# Substitutions in an antibody Fv directed at MhqR

The target is the HTH-type transcriptional regulator MhqR, from Bacillota.

Target sequence: MAENLSLKAFVVLMKSSKTIQERVKQDIQSYGMKTSEFAILETLFHKGRQTVRQISEAVLINTGSITYVIDKLETKGLLEREHCKEDRRVVYIQITNKGTELMQEIFPKHQQVIEDLFEGVSKEDMRVVIETLKKVGLKA

Starting Fv, with the heavy chain (HC) and light chain (LC) each numbered sequentially: VH: QVQLVQSGAEVKKPGASVKVSCKAFGYTFTDHIIHWVRQAPGQGLEWVGWISPRFNLINYAQKFQGRVTMTRDTSISTAYMELSRLRSDDTAVYYCARRPPKKWALDIWGQGTMVTVSS VL: DIQMTQSPSSVSASVGDRVTIACRASESIYSWLNWYQQRPGKAPQLLIYAASKLHSGVPSRFSGSGSGTDFTLTINSLQPEDFATYYCQQNHVVPMTFGGGTKLEIK

Computed backbone of the complex, before any changes:
Amino acid sequence: MAENLSLKAFVVLMKSSKTIQERVKQDIQSYGMKTSEFAILETLFHKGRQTVRQISEAVLINTGSITYVIDKLETKGLLEREHCKEDRRVVYIQITNKGTELMQEIFPKHQQVIEDLFEGVSKEDMRVVIETLKKVGLKA
Amino acid sequence: QVQLVQSGAEVKKPGASVKVSCKAFGYTFTDHIIHWVRQAPGQGLEWVGWISPRFNLINYAQKFQGRVTMTRDTSISTAYMELSRLRSDDTAVYYCARRPPKKWALDIWGQGTMVTVSS
Amino acid sequence: DIQMTQSPSSVSASVGDRVTIACRASESIYSWLNWYQQRPGKAPQLLIYAASKLHSGVPSRFSGSGSGTDFTLTINSLQPEDFATYYCQQNHVVPMTFGGGTKLEIK
Repeated sequence: MAENLSLKAFVVLMKSSKTIQERVKQDIQSYGMKTSEFAILETLFHKGRQTVRQISEAVLINTGSITYVIDKLETKGLLEREHCKEDRRVVYIQITNKGTELMQEIFPKHQQVIEDLFEGVSKEDMRVVIETLKKVGLKA
Repeated sequence: QVQLVQSGAEVKKPGASVKVSCKAFGYTFTDHIIHWVRQAPGQGLEWVGWISPRFNLINYAQKFQGRVTMTRDTSISTAYMELSRLRSDDTAVYYCARRPPKKWALDIWGQGTMVTVSS
Repeated sequence: DIQMTQSPSSVSASVGDRVTIACRASESIYSWLNWYQQRPGKAPQLLIYAASKLHSGVPSRFSGSGSGTDFTLTINSLQPEDFATYYCQQNHVVPMTFGGGTKLEIK
């Protein structure tokens, strides 16, 4: 009997995604952070100044929850708010020098952790995986 | 030249608290994370937690959550660990140790502080 | 939590000998492993980080190897100052955990 490759691929993808997400969460926790805090700082670190809505869209956190996390990070001195002069209802969020220093310290370890997950996987196989997953999930 | 100097030995009764200090010399205190590790007599090493002096980030081992408080005073380059509601099995040498940026290891250790908890 | 198991718990050896100490993690820690030396009555000292990288000032007779779950500290040509207790430590996840130690004794 022929094996159902679509069902097998689905199960393997879902199980591997769960395992990878848990490992990434554990890594972020080792920096003294919650996943939501890291996601906001990572967005600001790479993309620069953002509105609250832009951050919410990037990190998939609803606006109510994101405000609480932004408040915590601001209290820690890792990001700061700036009101738009042209429209006082618009609030920009930007990473501070202290936040940048933190991300410069921890992001290389985080990158290595991600690379470790793919230890023993060839570059050719990684390219095939990326191409295949784009077809399955990112065009839907 | 680079060193961590800890406060002296303490003898405490069960239920009391102890606060151990760790003063840094020969480097910029805020550039390195401070870990606390303890060693019961004749036993191995047990991680208690760490504090980032620059970012004031803290991580405690779950075993100590609710009983340990880690603080620092950057003006005098000193980290503190306070352990409350002491019990006899908290008897140990308590070490502070620093972690350099980007090297995820403890490169300099204090001399240790013996804390004895006895009735 | 990741449990770190060291073996042997003690070993007797002579100056000049080659000694190997094993450390096993209960799950993969990739290369996030450190080795420390503790002489009697002293604080631990860093020997090796990232499984195989020698800390500055540590003699080249010390080496580390392994990845995943199985790691080894090797000391070639033991010297009198090498008689101490050795600890492995994982820095992959919190809580950071140490092995139980290996006591290296003369004779």

All structures and binding outcomes here are computed predictions, with no experimental measurements behind them.

## 1. HC Phe55Tyr

All told, the HC Phe55Tyr mutant is predicted to bind more weakly than the starting design, which remains the incumbent, or best design so far. HC Phe55, in CDR-H2, rests against target Lys98, Glu101 and Leu102. The mutant cannot be placed reliably, so its contacts are unknown. Tyrosine adds only a hydroxyl, which suggests that this site has little tolerance for extra length or polarity.

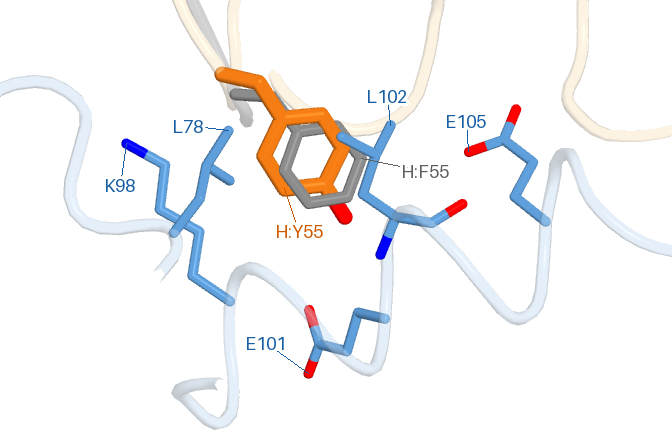
HC Phe55Tyr, with the old side chain gray, the new one orange, and target Leu78, Lys98, Glu101, Leu102 and Glu105 blue. These views use one predicted model apiece and draw its polar contacts as dashes; a bond that most other predictions lack is treated as absent in the text.

## 2. HC Phe55Arg/LC Tyr30His

With HC Phe55Arg/LC Tyr30His present, the binder's hold is expected to loosen greatly. The pair replaces both the ring beside target Leu102 and a CDR-L1 tyrosine that lies against target Asp116. No dependable model of the complex emerges. Charged, flexible arginine is plausibly a poor replacement for a nonpolar ring, but the loss cannot be divided between the two substitutions.

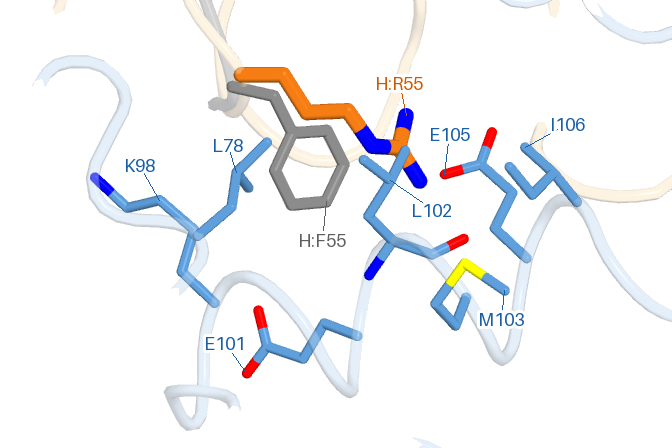
HC Phe55Arg, superimposed on the incumbent's pose, with target residues including Lys98, Glu101 and Leu102.

## 3. HC Arg54Tyr

The calculations indicate that HC Arg54Tyr disfavors complex formation. In the incumbent, this CDR-H2 arginine makes a salt bridge with target Glu101. The tyrosine's placement is uncertain, but a neutral side chain cannot preserve an ion pair, and that is the likely cost.

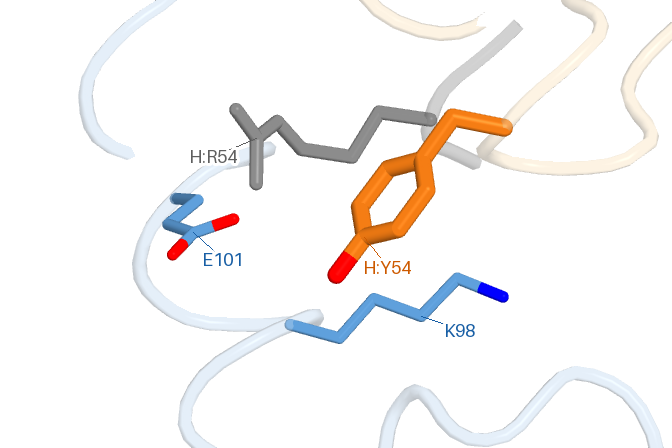
HC Arg54Tyr beside target Lys98 and Glu101.

## 4. LC His92Leu

Relative to the incumbent, LC His92Leu is predicted to bind better, and the mutant becomes the new incumbent. The histidine, in CDR-L3, leans on target Arg23 and hydrogen-bonds to it. Leucine instead forms a hydrogen bond through its backbone to target Lys109, while LC Glu27 gains a salt bridge with target Arg23.

Neither new bond uses the leucine side chain, so the benefit may be indirect. Removing histidine could free the target arginine for a charged partner and let the loop settle differently.

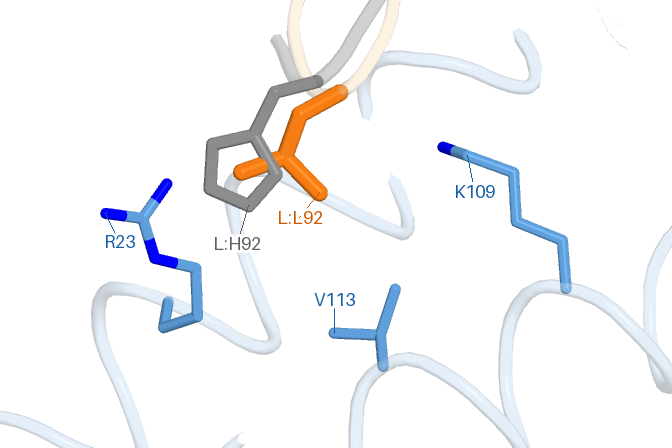
LC His92Leu with target Arg23, Lys109 and Val113.

## 5. HC Leu57Glu/LC Asn91Gln

Given HC Leu57Glu/LC Asn91Gln, the mutant is expected to fall far short of the incumbent in binding. HC Leu57, in CDR-H2, makes a nonpolar contact with target Leu102, whereas LC Asn91, in CDR-L3, only grazes target Lys109. Neither new residue can be located with confidence. A carboxylate is costly to strip of water beside a leucine, although the longer LC amide may also contribute to the loss.

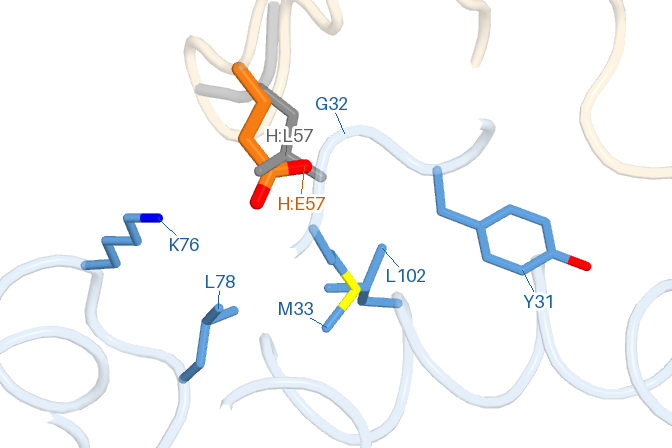
HC Leu57Glu, overlaid on the incumbent's pose, with target residues including Lys76, Leu78 and Leu102.

## 6. HC Phe55Asn

The HC Phe55Asn mutant is modelled as binding far less tightly than the incumbent. It gives up the ring that covers target Lys98, Glu101 and Leu102, and its own bound arrangement is unresolved. Here a single substitution suffices for a large loss. Small, polar asparagine presumably cannot cover the target leucine and the hydrocarbon stems of its charged neighbors.

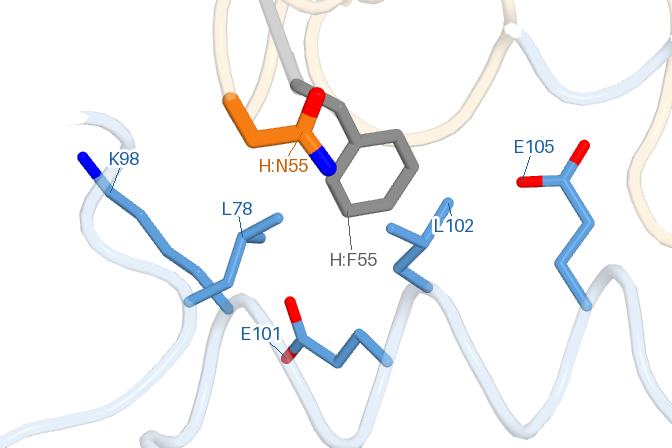
HC Phe55Asn among target Leu78, Lys98, Glu101, Leu102 and Glu105.

## 7. HC Trp104Gln/LC Leu92Gln

Overall, HC Trp104Gln/LC Leu92Gln gives much weaker predicted binding. In the incumbent, HC Trp104 of CDR-H3 lies against target Tyr31 and Lys109, and the LC Leu92 backbone bonds to the same lysine. The mutant yields no trustworthy contacts. Glutamine could in principle keep a backbone bond but cannot reproduce a broad indole surface. This makes the lost tryptophan a reasonable suspect, though the pair does not isolate it.

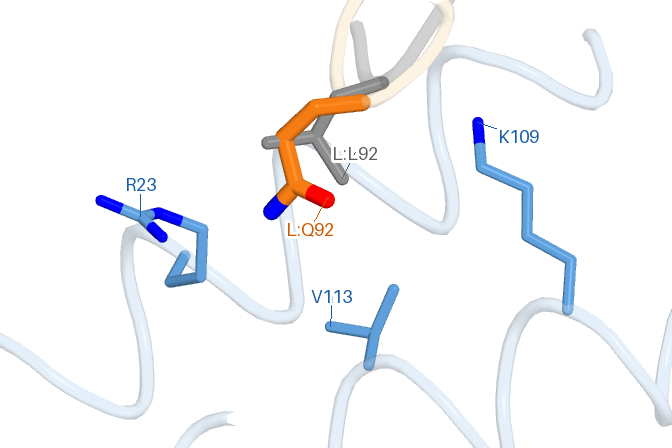
LC Leu92Gln with target Arg23, Lys109 and Val113.

## 8. HC Pro101Lys

By calculation, HC Pro101Lys favors complex formation, and it joins LC His92Leu in the incumbent. The proline, in CDR-H3, sits against target Glu105, whereas the lysine only brushes that residue. Direct contacts therefore do not explain the gain. A positive charge near an acidic surface may help, as may releasing proline's constraint on the backbone, but no new salt bridge appears.

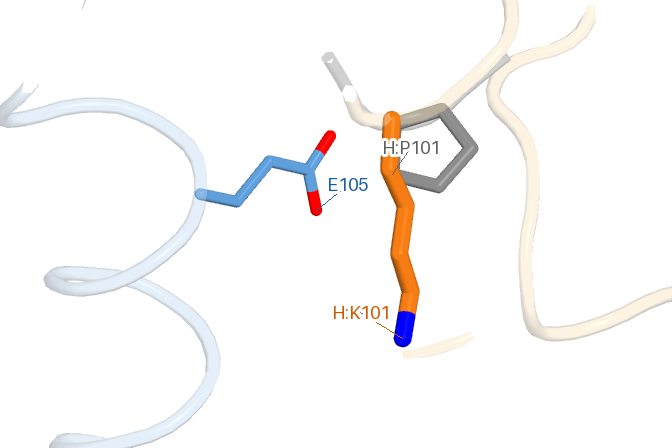
HC Pro101Lys beside target Glu105.

## 9. HC Arg99Tyr

Compared with the incumbent, HC Arg99Tyr is predicted to bind worse. The CDR-H3 arginine forms a salt bridge with target Glu105, while tyrosine finds no lasting partner. HC Phe55 and HC Lys101 gain packing against that glutamate, but HC Trp104 loses its contact with target Tyr31, and LC Leu92 loses its backbone bond to target Lys109. The added packing apparently cannot repay the missing ion pair and the disturbance around it.

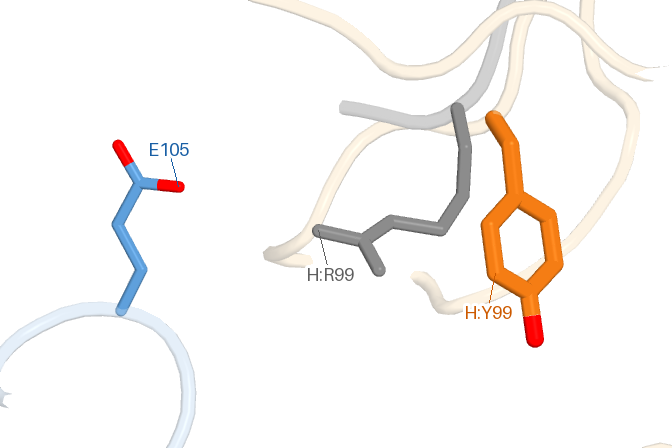
HC Arg99Tyr beside target Glu105.

## 10. HC Arg54Met

With HC Arg54Met, binding is expected to fall short of the incumbent's. Methionine settles against target Lys98, and HC Phe55 picks up a contact with target Leu78, but the salt bridge to target Glu101 is gone. Because methionine retains much of arginine's length and flexibility, the comparison points to charge as the useful property.

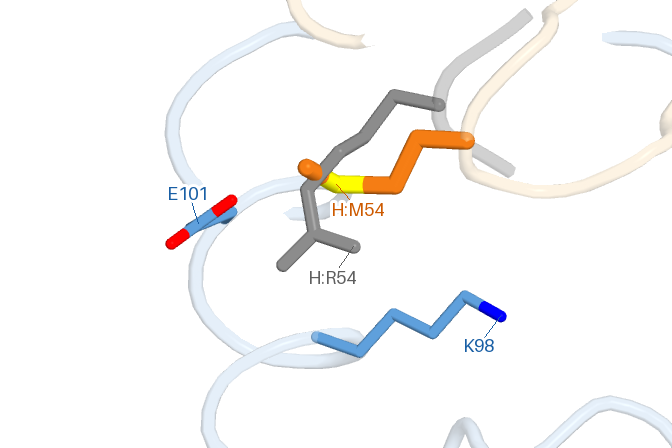
HC Arg54Met with target Lys98 and Glu101.

## 11. HC Ile33Val/HC Ile58Leu

The HC Ile33Val/HC Ile58Leu mutant is computed to bind more tightly than the incumbent, and both substitutions are carried forward. Before and after, HC residue 33 in CDR-H1 scarcely reaches target Glu105, and HC residue 58 in CDR-H2 scarcely reaches target Gly32. The visible change is elsewhere, as HC Lys101 now packs against target Glu105.

Removing one methyl group and moving a branch point may adjust how the loops sit. That is an inference, and neither substitution can be credited alone.

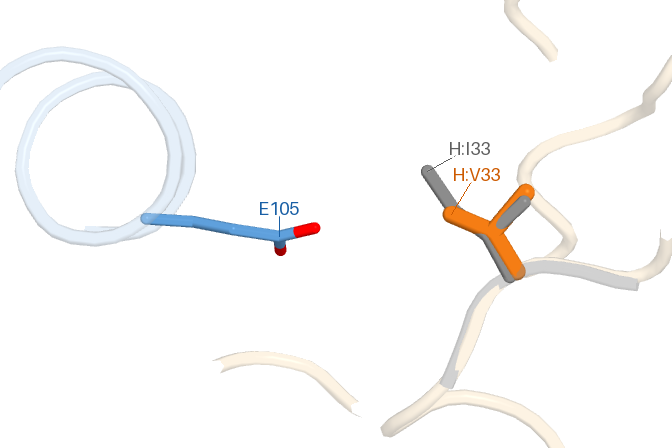
HC Ile33Val with target Glu105.

## 12. HC Arg54Tyr

On balance, HC Arg54Tyr weakens predicted binding in this updated incumbent too. Arginine pairs with target Glu101 while lying against the like-charged target Lys98. Tyrosine removes that potential repulsion, packs against both residues, hydrogen-bonds to the glutamate and adds a backbone hydrogen bond to the lysine. Even so, these neutral interactions appear to be worth less than the salt bridge. A longer list of contacts need not mean a better interface.

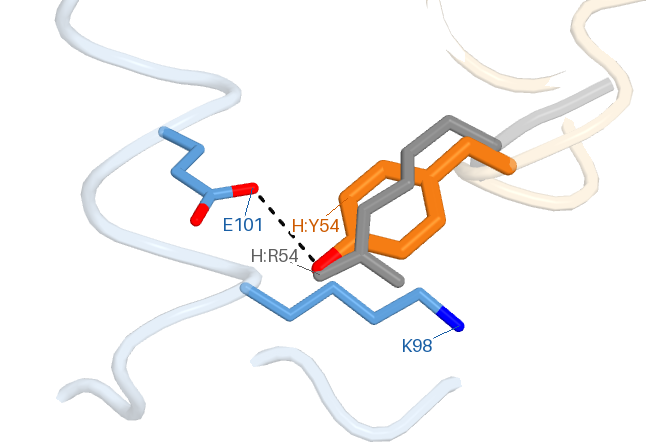
HC Arg54Tyr with target Lys98 and Glu101.

## 13. LC Tyr30Arg

When LC Tyr30Arg is present, the modelled hold on the target loosens. Arginine keeps the tyrosine's contact with target Asp116 and adds a salt bridge to it, but nearby LC Trp32 loses its packing against target Val113. An ion pair must compete with hydration of both charges, and this one may return too little to offset the lost ring and nonpolar contact.

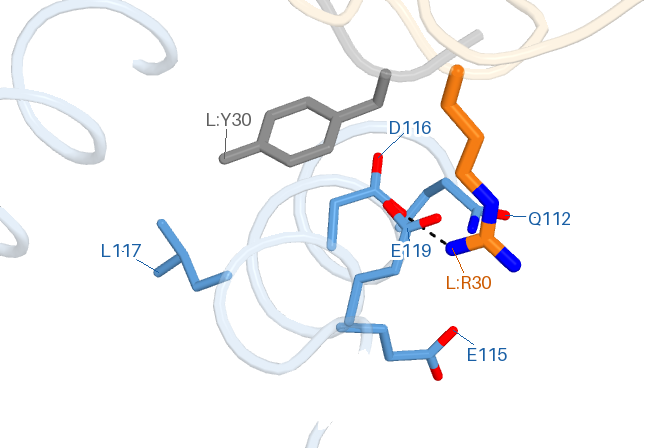
LC Tyr30Arg with target Gln112, Glu115, Asp116, Leu117 and Glu119.

## 14. HC Phe55Asn/HC Trp104Phe

The calculations indicate that HC Phe55Asn/HC Trp104Phe strongly disfavors complex formation. HC Asn55 retains contact with target Lys98 but loses target Glu101 and Leu102. HC Phe104 retains target Lys109 but loses target Tyr31 and Ile106. A new backbone hydrogen bond from LC Asn91 to target Lys109 does not compensate. Both smaller side chains cover less surface, but HC Phe55Asn alone is already very damaging in mutant 6, so the cost of HC Trp104Phe remains uncertain.

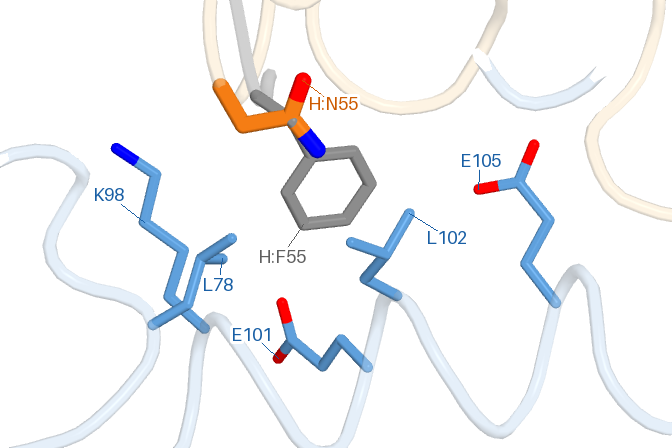
HC Phe55Asn with target Leu78, Lys98, Glu101, Leu102 and Glu105.

## 15. HC Arg99His

Relative to the incumbent, HC Arg99His is predicted to bind worse. The salt bridge with target Glu105 disappears and histidine makes no persistent target contact, although the LC Asn91 backbone gains a hydrogen bond to target Lys109. Histidine is shorter than arginine and mostly uncharged at neutral pH. Together with mutant 9, this suggests that the position needs a positive charge on a long side chain.

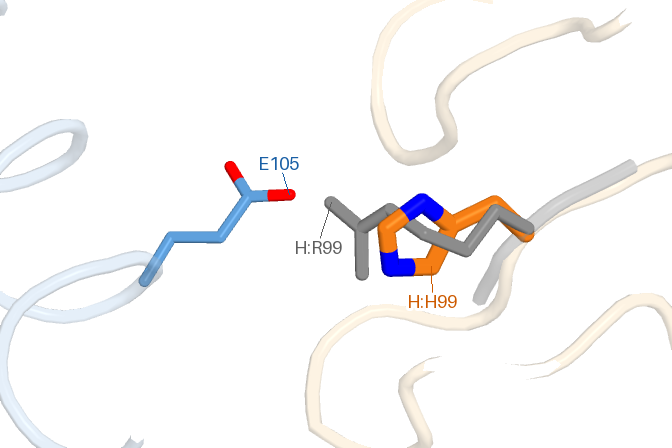
HC Arg99His beside target Glu105.

## 16. LC Val94Tyr

Given LC Val94Tyr, the mutant is expected to trail the incumbent in binding. Either side chain at this CDR-L3 position rests on target Ser30, so the larger ring gains no new partner. Meanwhile, LC Leu92 loses its backbone bond to target Lys109. The extra bulk may shift the loop enough to break an interaction two residues away.

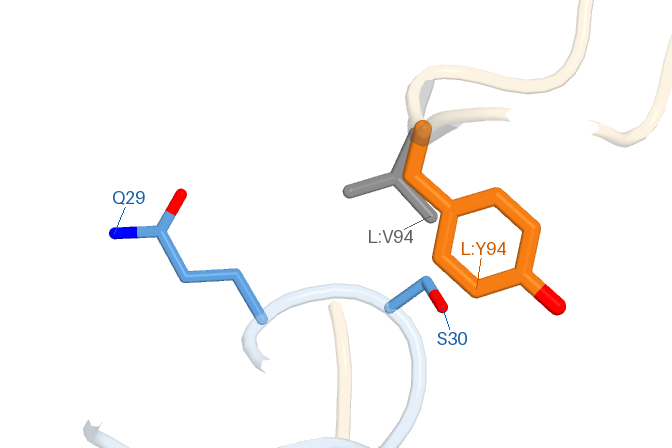
LC Val94Tyr with target Gln29 and Ser30.

## 17. LC Val93Tyr

The LC Val93Tyr mutant is computed to bind about as tightly as the incumbent, which is retained. Valine touches target Gln26, and tyrosine extends that contact to target Asp27. This CDR-L3 position seems to have more room for a ring than LC position 94, but the added contact brings no evident benefit.

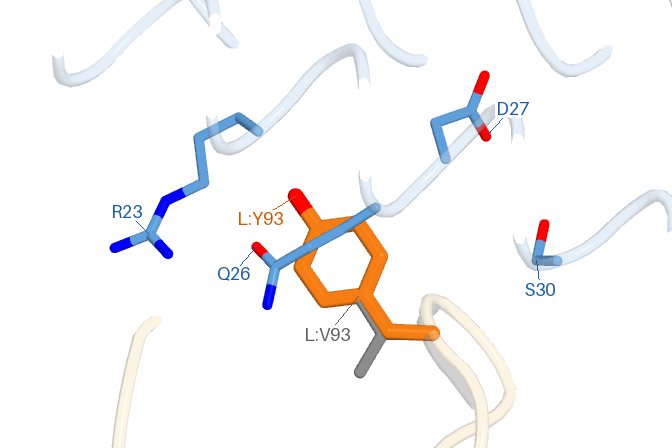
LC Val93Tyr with target Arg23, Gln26, Asp27 and Ser30.

## The final design and what MhqR wants from a binder

The best design is mutant 11, which carries HC Ile33Val/HC Ile58Leu/HC Pro101Lys/LC His92Leu. Its predicted binding is far better than that of the starting design, and its interface is modelled with moderate confidence.

Final sequence: VH: QVQLVQSGAEVKKPGASVKVSCKAFGYTFTDHVIHWVRQAPGQGLEWVGWISPRFNLLNYAQKFQGRVTMTRDTSISTAYMELSRLRSDDTAVYYCARRPKKKWALDIWGQGTMVTVSS VL: DIQMTQSPSSVSASVGDRVTIACRASESIYSWLNWYQQRPGKAPQLLIYAASKLHSGVPSRFSGSGSGTDFTLTINSLQPEDFATYYCQQNLVVPMTFGGGTKLEIK

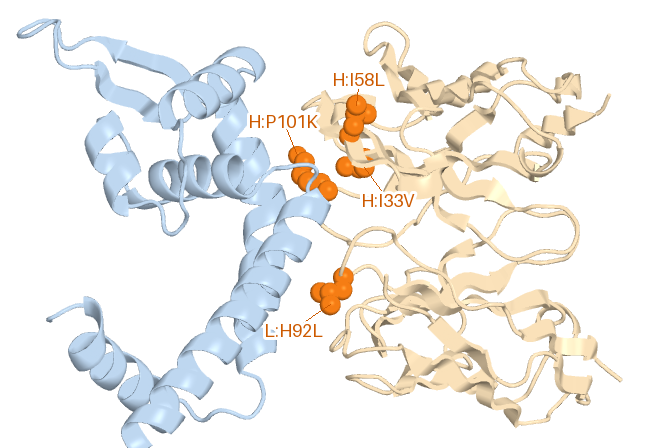
The final complex, with the target pale blue, the binder pale orange, and side chains that differ from the start as orange spheres.

The predictions favor nonpolar and aromatic packing against the target's helices. The clearest case is HC Phe55, over target Lys98, Glu101 and Leu102, where even tyrosine fares worse. HC Leu57 also meets target Leu102, and HC Trp104 spans target Tyr31, Ile106 and Lys109, although their importance is tested only in double mutants. Other modelled contacts go untested: HC Trp50 on target Tyr31 and Gly32, HC Asn59 with the backbone of target Gln29, and LC Trp32 along the target helix from Lys109 to Asp116.

The predictions also favor arginine at HC positions 54 and 99, paired with target Glu101 and Glu105 respectively. Around these contacts, they prefer lysine at HC 101, leucine at LC 92, tyrosine at LC 30, a compact valine at LC 94, and HC Val33 together with HC Leu58. LC position 93 accepts either valine or tyrosine.

They argue against neutralizing either arginine, putting polar residues in the nonpolar patch, and adding bulk at LC 94. They also discourage gaining a contact at a neighbor's expense, since even a new salt bridge can accompany weaker predicted binding.